# Antibody Fv design against a Bacteroidales anti-sigma factor antagonist

Target, the anti-sigma factor antagonist: MEIEILKEDNKLRIIPKGRLDTSAATEFDSKVASAGEKIDTDVEIDCHELEYISSSGLRSFISILKKARENDKKVTVNGLTPQLKSIFDMTGFSKLFNI

Starting Fv, numbered sequentially along each chain: VH: QVQLQESGPGLVKPSETLSLTCTVSGGQYSDSLWTWIRQPPGKGLEWIGYINAFLITNYNPSLKSRVTISVDTSKSQFSLKLSSVTAADTAVYYCATMKIDFAEFVIKDTVWGHGTTVTVSS VL: DIQMTQSPSSVSASVGDRVTITCRASQGIRRLLAWYQQKPGKAPKLLIYAASKAASGVPSRFSGSGSGTDFTLTISSLQPEDFATYYCQQLEGGLLTFGQGTKVEIK

Modelled complex:
Amino acid sequence: MEIEILKEDNKLRIIPKGRLDTSAATEFDSKVASAGEKIDTDVEIDCHELEYISSSGLRSFISILKKARENDKKVTVNGLTPQLKSIFDMTGFSKLFNI
Amino acid sequence: QVQLQESGPGLVKPSETLSLTCTVSGGQYSDSLWTWIRQPPGKGLEWIGYINAFLITNYNPSLKSRVTISVDTSKSQFSLKLSSVTAADTAVYYCATMKIDFAEFVIKDTVWGHGTTVTVSS
Amino acid sequence: DIQMTQSPSSVSASVGDRVTITCRASQGIRRLLAWYQQKPGKAPKLLIYAASKAASGVPSRFSGSGSGTDFTLTISSLQPEDFATYYCQQLEGGLLTFGQGTKVEIK
Repeated sequence: MEIEILKEDNKLRIIPKGRLDTSAATEFDSKVASAGEKIDTDVEIDCHELEYISSSGLRSFISILKKARENDKKVTVNGLTPQLKSIFDMTGFSKLFNI
Repeated sequence: QVQLQESGPGLVKPSETLSLTCTVSGGQYSDSLWTWIRQPPGKGLEWIGYINAFLITNYNPSLKSRVTISVDTSKSQFSLKLSSVTAADTAVYYCATMKIDFAEFVIKDTVWGHGTTVTVSS
Repeated sequence: DIQMTQSPSSVSASVGDRVTITCRASQGIRRLLAWYQQKPGKAPKLLIYAASKAASGVPSRFSGSGSGTDFTLTISSLQPEDFATYYCQQLEGGLLTFGQGTKVEIK
């Protein structure tokens, strides 16, 4: 699992790569937290290299959304494979993230 | 082994709210859709909706305006409320757990209750 | 909304017969299709998921095929316990739409 985090102008871009399984979700949360205690910009989660997500990984996405909303910031999720889109659909995350 | 049992009134008057509870015993399914399905007499299955472990609901669009599904995790129960019922809502109501397989991107396993008959009549 | 149409509505068959049931989706659902068996007075039971994969404990005489819009459930040699109603169910978009059912009856 590789995670690329880019601070651009007024946007935080998070690029998970490979498998966001239970153990990787812990590292993912730590790396997102290292970008700052608060999410004070809009966030883009770019999933075009994401191959798998566990329920723990989905909770990590919720945590990002909640923190961004505390500062009136938006979170976008893009680049999901059709297979991962099915997971987001069945878990209601497609509606939660307006996908 | 997981077991499900529906409970609630068997008779509901038109215009009132149908209210059912499903009790889940014998295990926990954190990756499951906690689901309601119904079957009118002599007819096929109709999905009503589900609630998941993230407390997110998804409803049949044809019923969405009248349906509320909720969960009480402390009691291992989830419930259905269907408002403004008519005779068309007479059916056997099933609860089910439908386990998501995150590796195969599908629902791979289901456990169903025995069903409970609800009649909507004056 | 995606509509699921099964055919035939019913079939009369004898033990040992090969039975084929079809299910058609009004638009593409990829392989997000399941088959269920329901016996009178009982809850449905999952037979096939992902169009072609057998659920746990399902006898090998049950097989599924198809993708996109056209799907088939085949019972290669009908047994006495297979007389039941069969439903397809699509899962695209997180919406669980059932077909109207196919009743398999003893001849």

All structures and effects described here come from a prediction model and may not reflect real binding.

## The heavy CDR3 contacts

Basically, combining heavy p.Ala103Glu, heavy p.Val106Thr and light p.Leu95Ile pushes predicted binding upward. Heavy Ala103 only grazes target Tyr52, whereas glutamate rests against it and forms a salt bridge with target Arg19. Heavy 106 still just brushes target Met90, and light 95 makes no lasting contact. The charge pair is the likeliest cause, though it is not isolated. This mutant becomes the running best.

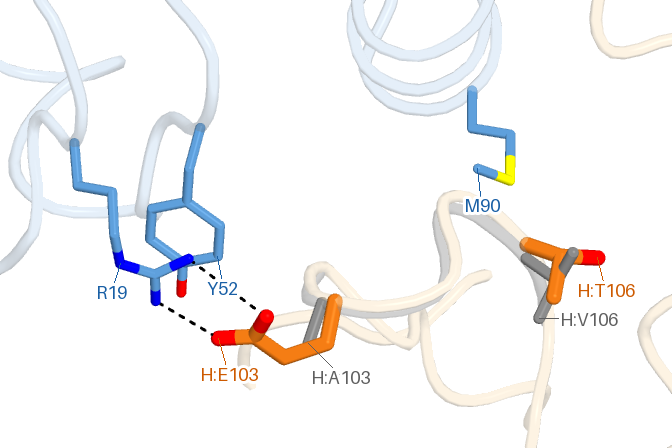
Heavy p.Ala103Glu and p.Val106Thr near target Arg19, Tyr52 and Met90, with old side chains gray, new ones orange and target residues blue. Each close-up shows one of several predicted models, with close polar atoms joined by dashes; the description keeps to bonds found in a majority of the models.

If heavy p.Phe105Leu and p.Ile107Glu are made, binding is expected to be poorer. Leucine keeps target Gln83 and Ile87, trading Leu84 for Ser86 and Met90. Glutamate gives up the isoleucine's faint contact with Met90, and a charge may sit badly beside that nonpolar side chain. Both substitutions are dropped.

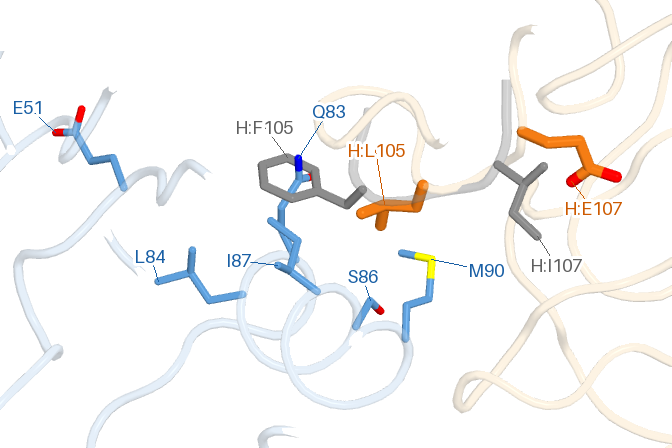
Heavy p.Phe105Leu and p.Ile107Glu with target Gln83, Leu84, Ile87 and Met90.

From what the model says, heavy p.Ser30Asp, p.Trp34Tyr and p.Phe105Val together likely leave binding about the same. Asp30 adds a salt bridge to target Arg59, but neighbouring heavy Asp31 loses its hydrogen bond to target Ser55. Val105 exchanges target Leu84 for Ser86, and heavy 34 stays off the interface. Gains and losses may cancel, and the running best stands.

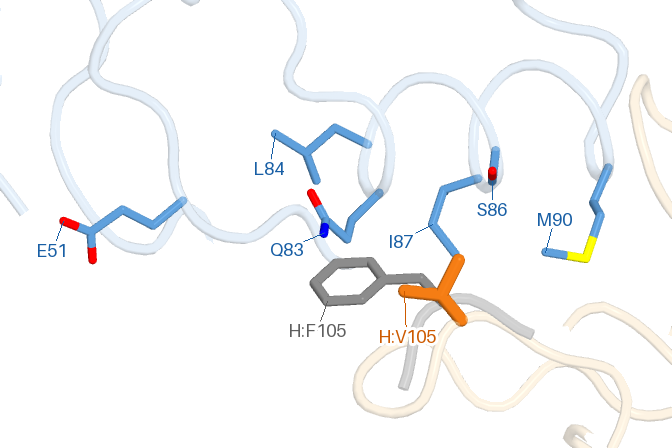
Heavy p.Phe105Val with target Gln83, Leu84, Ser86 and Ile87.

## Heavy CDR2 and its surroundings

The mutant with heavy p.Phe54Trp, heavy p.Asp101Gln and light p.Gly94Ala shows a predicted affinity loss. Tryptophan keeps the phenylalanine's contacts with target Leu58, Ile62, Thr91 and Phe93, and adds Ser55. However, heavy Asn52 loses contacts with target Met90 and Thr91, so the larger ring may disturb its loop. The other two substitutions shed only marginal contacts. None is kept.

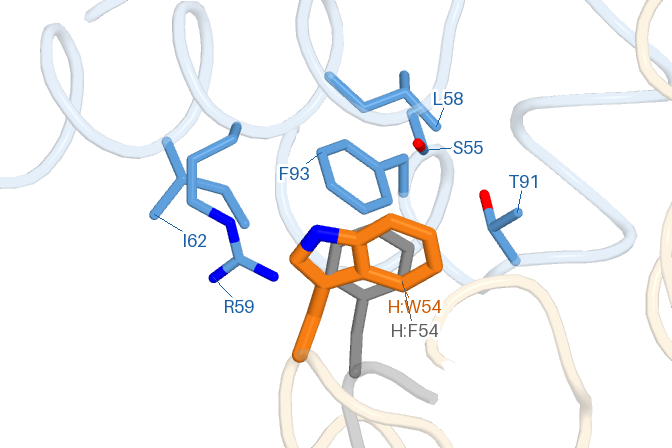
Heavy p.Phe54Trp among target Ser55, Leu58, Ile62, Thr91 and Phe93.

Under heavy p.Trp34Tyr and p.Asn52Ser, the interface is predicted to become stronger. Serine retains the asparagine's hydrogen bond to the target Thr91 backbone but releases the one to Met90. Heavy Tyr50 now bonds to that backbone and lies against Met90, while heavy Ile56 reaches target Phe93. The smaller serine may let the loop settle closer, although Tyr34 could help indirectly without touching the target. Both substitutions join the running best.

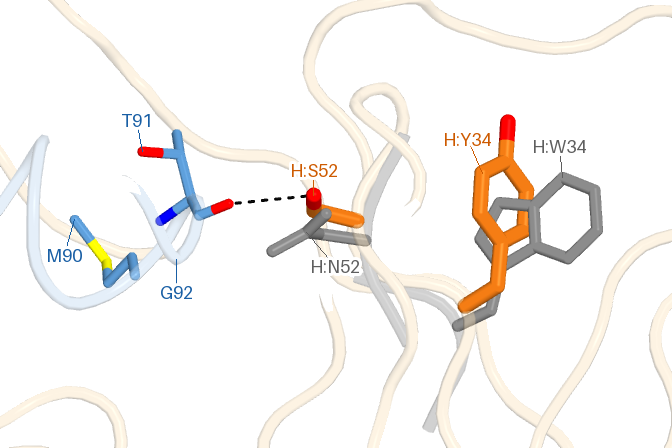
Heavy p.Asn52Ser and p.Trp34Tyr near target Met90, Thr91 and Gly92.

Heavy p.Ser32Asp, heavy p.Phe105Val and light p.Lys53Thr basically leave predicted binding where it is. Heavy 32 and light 53 have no stable contact before or after. Valine still meets target Gln83 and Ile87, and losing Leu84 has no evident cost in this combination. The running best is unchanged.

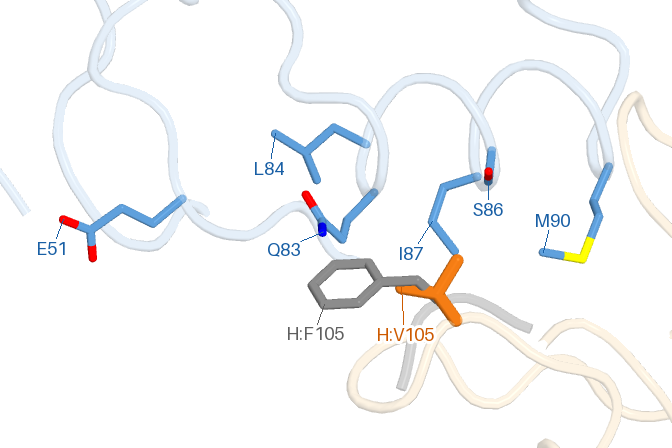
Heavy p.Phe105Val with target Gln83, Leu84 and Ile87.

If heavy p.Ala53Gly and light p.Lys53Thr are made, predicted binding is comparable. Heavy 53 goes from no lasting contact to grazing target Arg59, and light 53 remains uninvolved. Both positions appear peripheral, and neither substitution is retained.

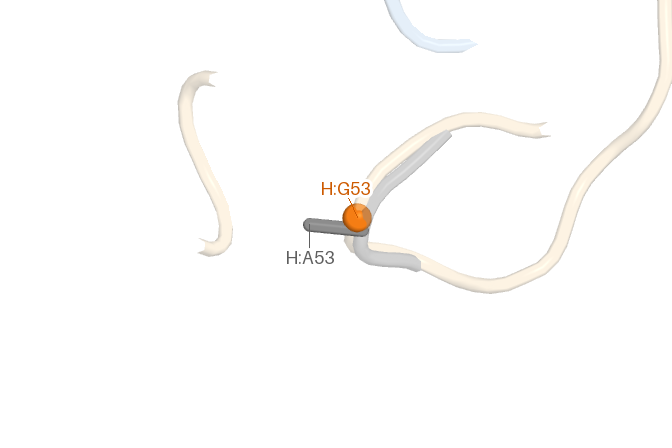
Heavy p.Ala53Gly, with no target residue close enough to be drawn.

## Around the target's Leu58 and Met90 helices

According to the model, heavy p.Ser52Asp, heavy p.Phe102Tyr and light p.Gly94Tyr likely diminish binding greatly. Asp52 loses the serine's hydrogen bond to the target Thr91 backbone, plausibly because a carboxylate cannot donate one. Tyr102 trades target Leu58 for Ser55, suggesting that its hydroxyl suits the nonpolar patch poorly. Light Tyr94 merely brushes target Asp89, no longer Met90. The loss cannot be assigned to one substitution, and all are dropped.

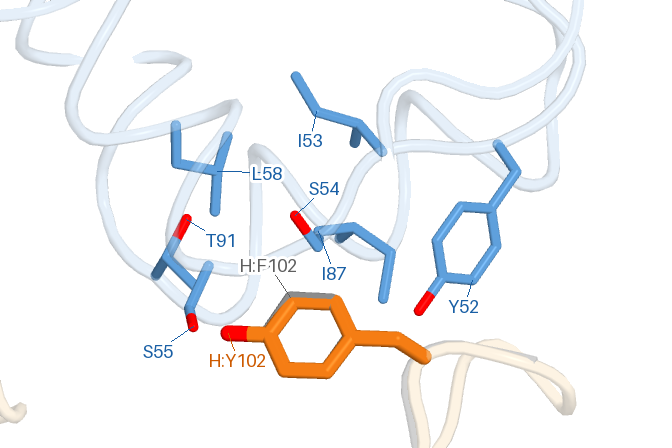
Heavy p.Phe102Tyr with target Tyr52, Ser54, Ser55, Leu58 and Ile87.

Pairing heavy p.Ser30Asp with p.Phe105Val gives predicted affinity parity. Unlike serine, Asp30 reaches target Ser55 and forms a salt bridge with Arg59. Valine again lacks target Leu84, and heavy Leu33 and Ile107 lose their packing against target Met90. An added charge pair thus does not guarantee a net gain, and the running best stays.

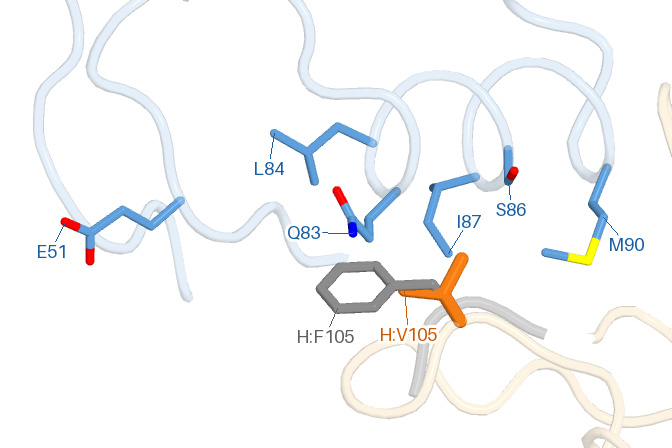
Heavy p.Phe105Val beside target Gln83, Leu84, Ile87 and Met90.

Under heavy p.Ala53Gly, p.Asn58Ile and p.Phe105Val, the modelled interface becomes neither stronger nor weaker. Ile58 replaces a hydrogen bond to the target Asp89 backbone with packing against Gly92 and Lys95, apparently a fair exchange. Gly53 skims target Arg59, and Val105 holds target Gln83 and Ile87 without Leu84. Nothing is carried forward.

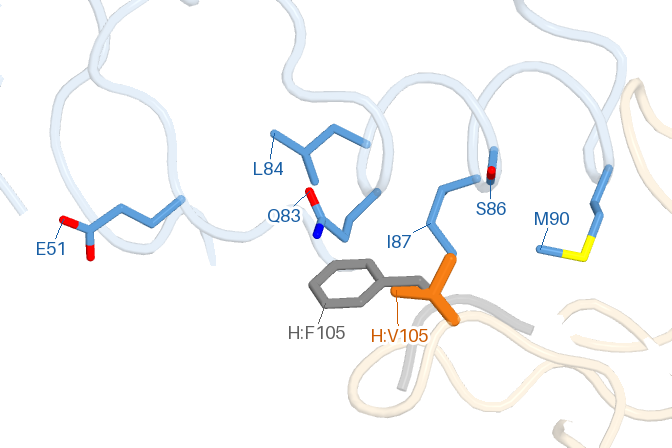
Heavy p.Phe105Val with target Gln83, Leu84, Ser86 and Ile87.

Together, heavy p.Thr57Tyr, heavy p.Thr106Met and light p.Gly93Arg push predicted binding downward. Heavy 57 keeps its backbone hydrogen bond to target Lys95, while heavy 106 and light 93 still only graze target Met90 and Asp89, respectively. The contacts do not explain the loss, and the mutant is set aside.

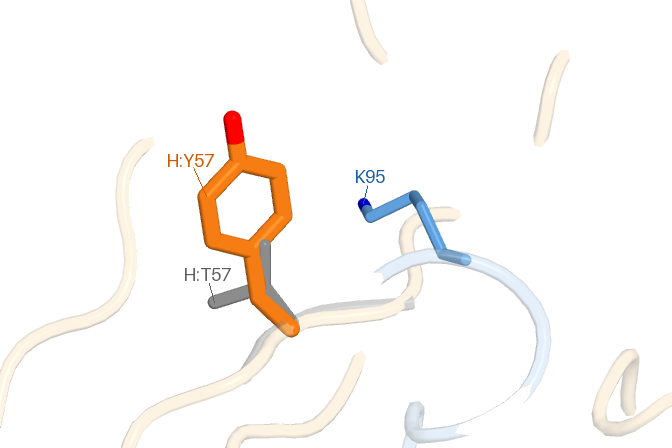
Heavy p.Thr57Tyr beside target Lys95.

## The surfaces facing target Phe93 and Ile87

If heavy p.Phe54Leu, p.Ile100Phe and p.Phe105Tyr are made, binding is expected to be much poorer. Leu54 keeps target Leu58, Arg59 and Phe93 but loses Ser55 and Thr91, and heavy Ile56 slips off Phe93. Phe100 adds target Ile87 to its Met90 contact, while Tyr105 loses target Leu84. Since valine at 105 loses Leu84 too without a net penalty, an underfilled site at 54 or crowding at 100 seems more likely. The running best stands.

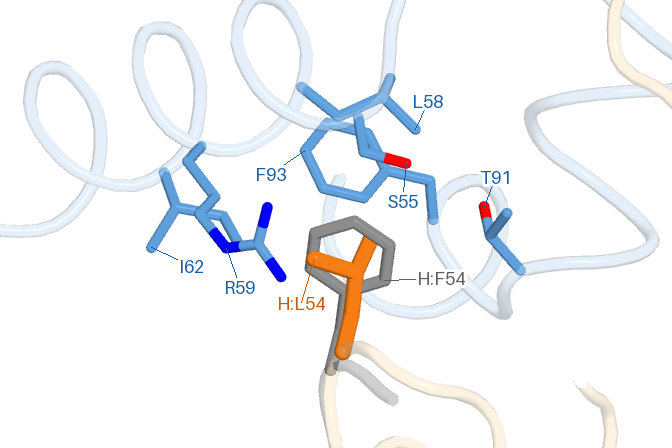
Heavy p.Phe54Leu among target Ser55, Leu58, Arg59, Thr91 and Phe93.

From what the model says, heavy p.Ser52Tyr, heavy p.Phe54Ile and light p.Leu91Val likely weaken binding sharply. Tyr52 touches target Thr91 without the serine's hydrogen bond, and Ile54 holds none of the phenylalanine's contacts. Light 91 still packs against target Met90. Bulk at 52 and the missing ring at 54 may together unseat heavy CDR2. None is kept.

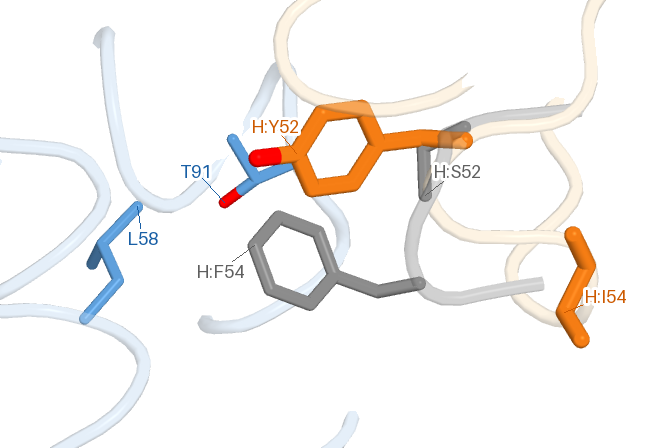
Heavy p.Phe54Ile and p.Ser52Tyr near target Leu58 and Thr91, with the old binder laid onto the new pose.

## Along target Gln83 to Lys95

The mutant with heavy p.Asn58Ile and p.Phe105Val shows predicted affinity parity. Isoleucine again exchanges the target Asp89 hydrogen bond for Gly92 and Lys95 packing, and valine gives up Leu84. The same pair fares alike with heavy Gly53, so that glycine appears to add little. The running best is retained.

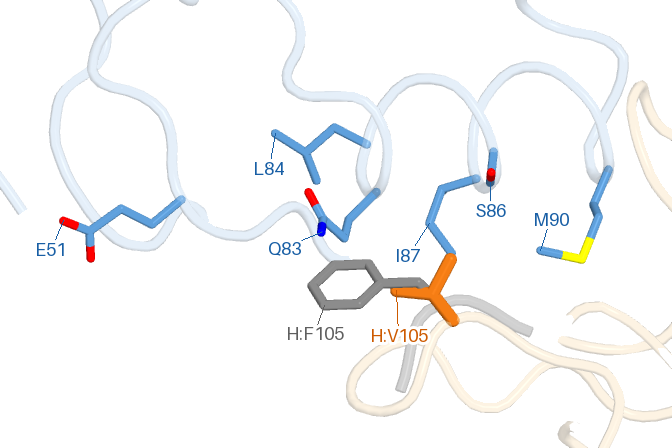
Heavy p.Phe105Val near target Gln83, Leu84 and Ile87.

Under heavy p.Tyr50Arg and p.Ala53Leu, the predicted interface is about as strong as before. Arginine preserves the tyrosine's packing and backbone hydrogen bond at target Met90, and bonds to the Asp89 backbone as heavy Asn58 lets go of it. That looks like a handover with no net gain. Leu53, unlike alanine, just reaches target Ser55 and Arg59. Neither substitution is adopted.

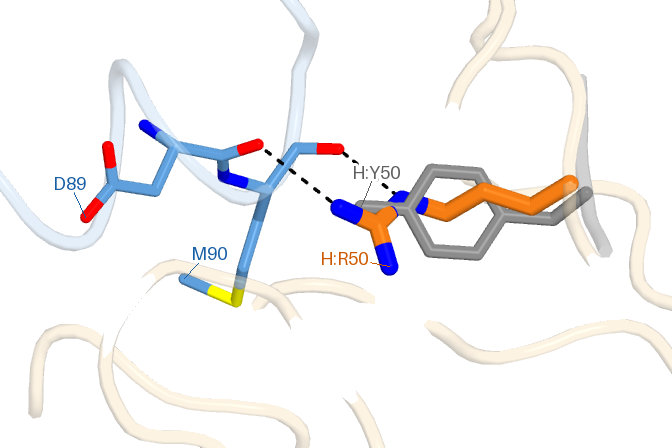
Heavy p.Tyr50Arg with target Asp89 and Met90.

## The complete interface

The best design carries heavy p.Trp34Tyr, p.Asn52Ser, p.Ala103Glu and p.Val106Thr, plus light p.Leu95Ile. Its interface is modelled with confidence, and it is predicted to bind far better than the starting Fv.

Final Fv: VH: QVQLQESGPGLVKPSETLSLTCTVSGGQYSDSLYTWIRQPPGKGLEWIGYISAFLITNYNPSLKSRVTISVDTSKSQFSLKLSSVTAADTAVYYCATMKIDFEEFTIKDTVWGHGTTVTVSS VL: DIQMTQSPSSVSASVGDRVTITCRASQGIRRLLAWYQQKPGKAPKLLIYAASKAASGVPSRFSGSGSGTDFTLTISSLQPEDFATYYCQQLEGGILTFGQGTKVEIK

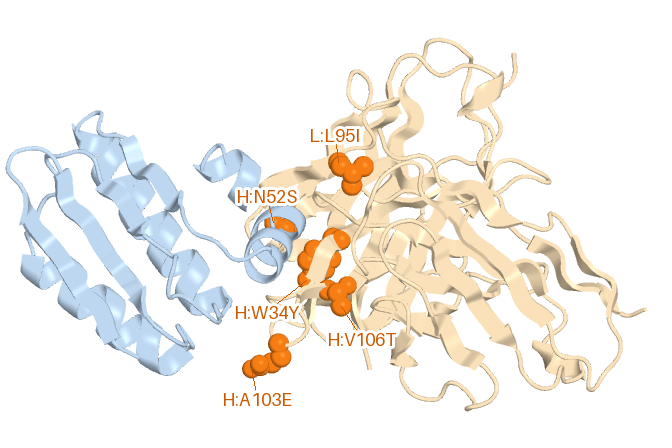
The final complex, with the target pale blue, the binder pale orange and side chains that differ from the start as orange spheres.

The predictions favor nonpolar cover for target Met90, supplied by heavy Leu33, Tyr50, Ile100 and Ile107 and light Leu91. They also favor phenylalanine at heavy 54, against target Leu58, Thr91 and Phe93, and at heavy 102, against target Tyr52, Leu58 and Ile87. Heavy 105 appears more forgiving, with valine tolerated in several combinations.

Among polar contacts, the predictions favor a small hydrogen bond donor at heavy 52 for the target Thr91 backbone, a donor at heavy 50 for the Met90 backbone, and glutamate at heavy 103 facing target Arg19. Mutants with acid at heavy 30 or isoleucine at heavy 58 bring no net gain.

The substitutions to avoid are aspartate or tyrosine at heavy 52, tryptophan, leucine or isoleucine at 54, phenylalanine at 100, tyrosine at 102 and glutamate at 107. Each appears only alongside other changes, so these cautions remain inferences from the predictions.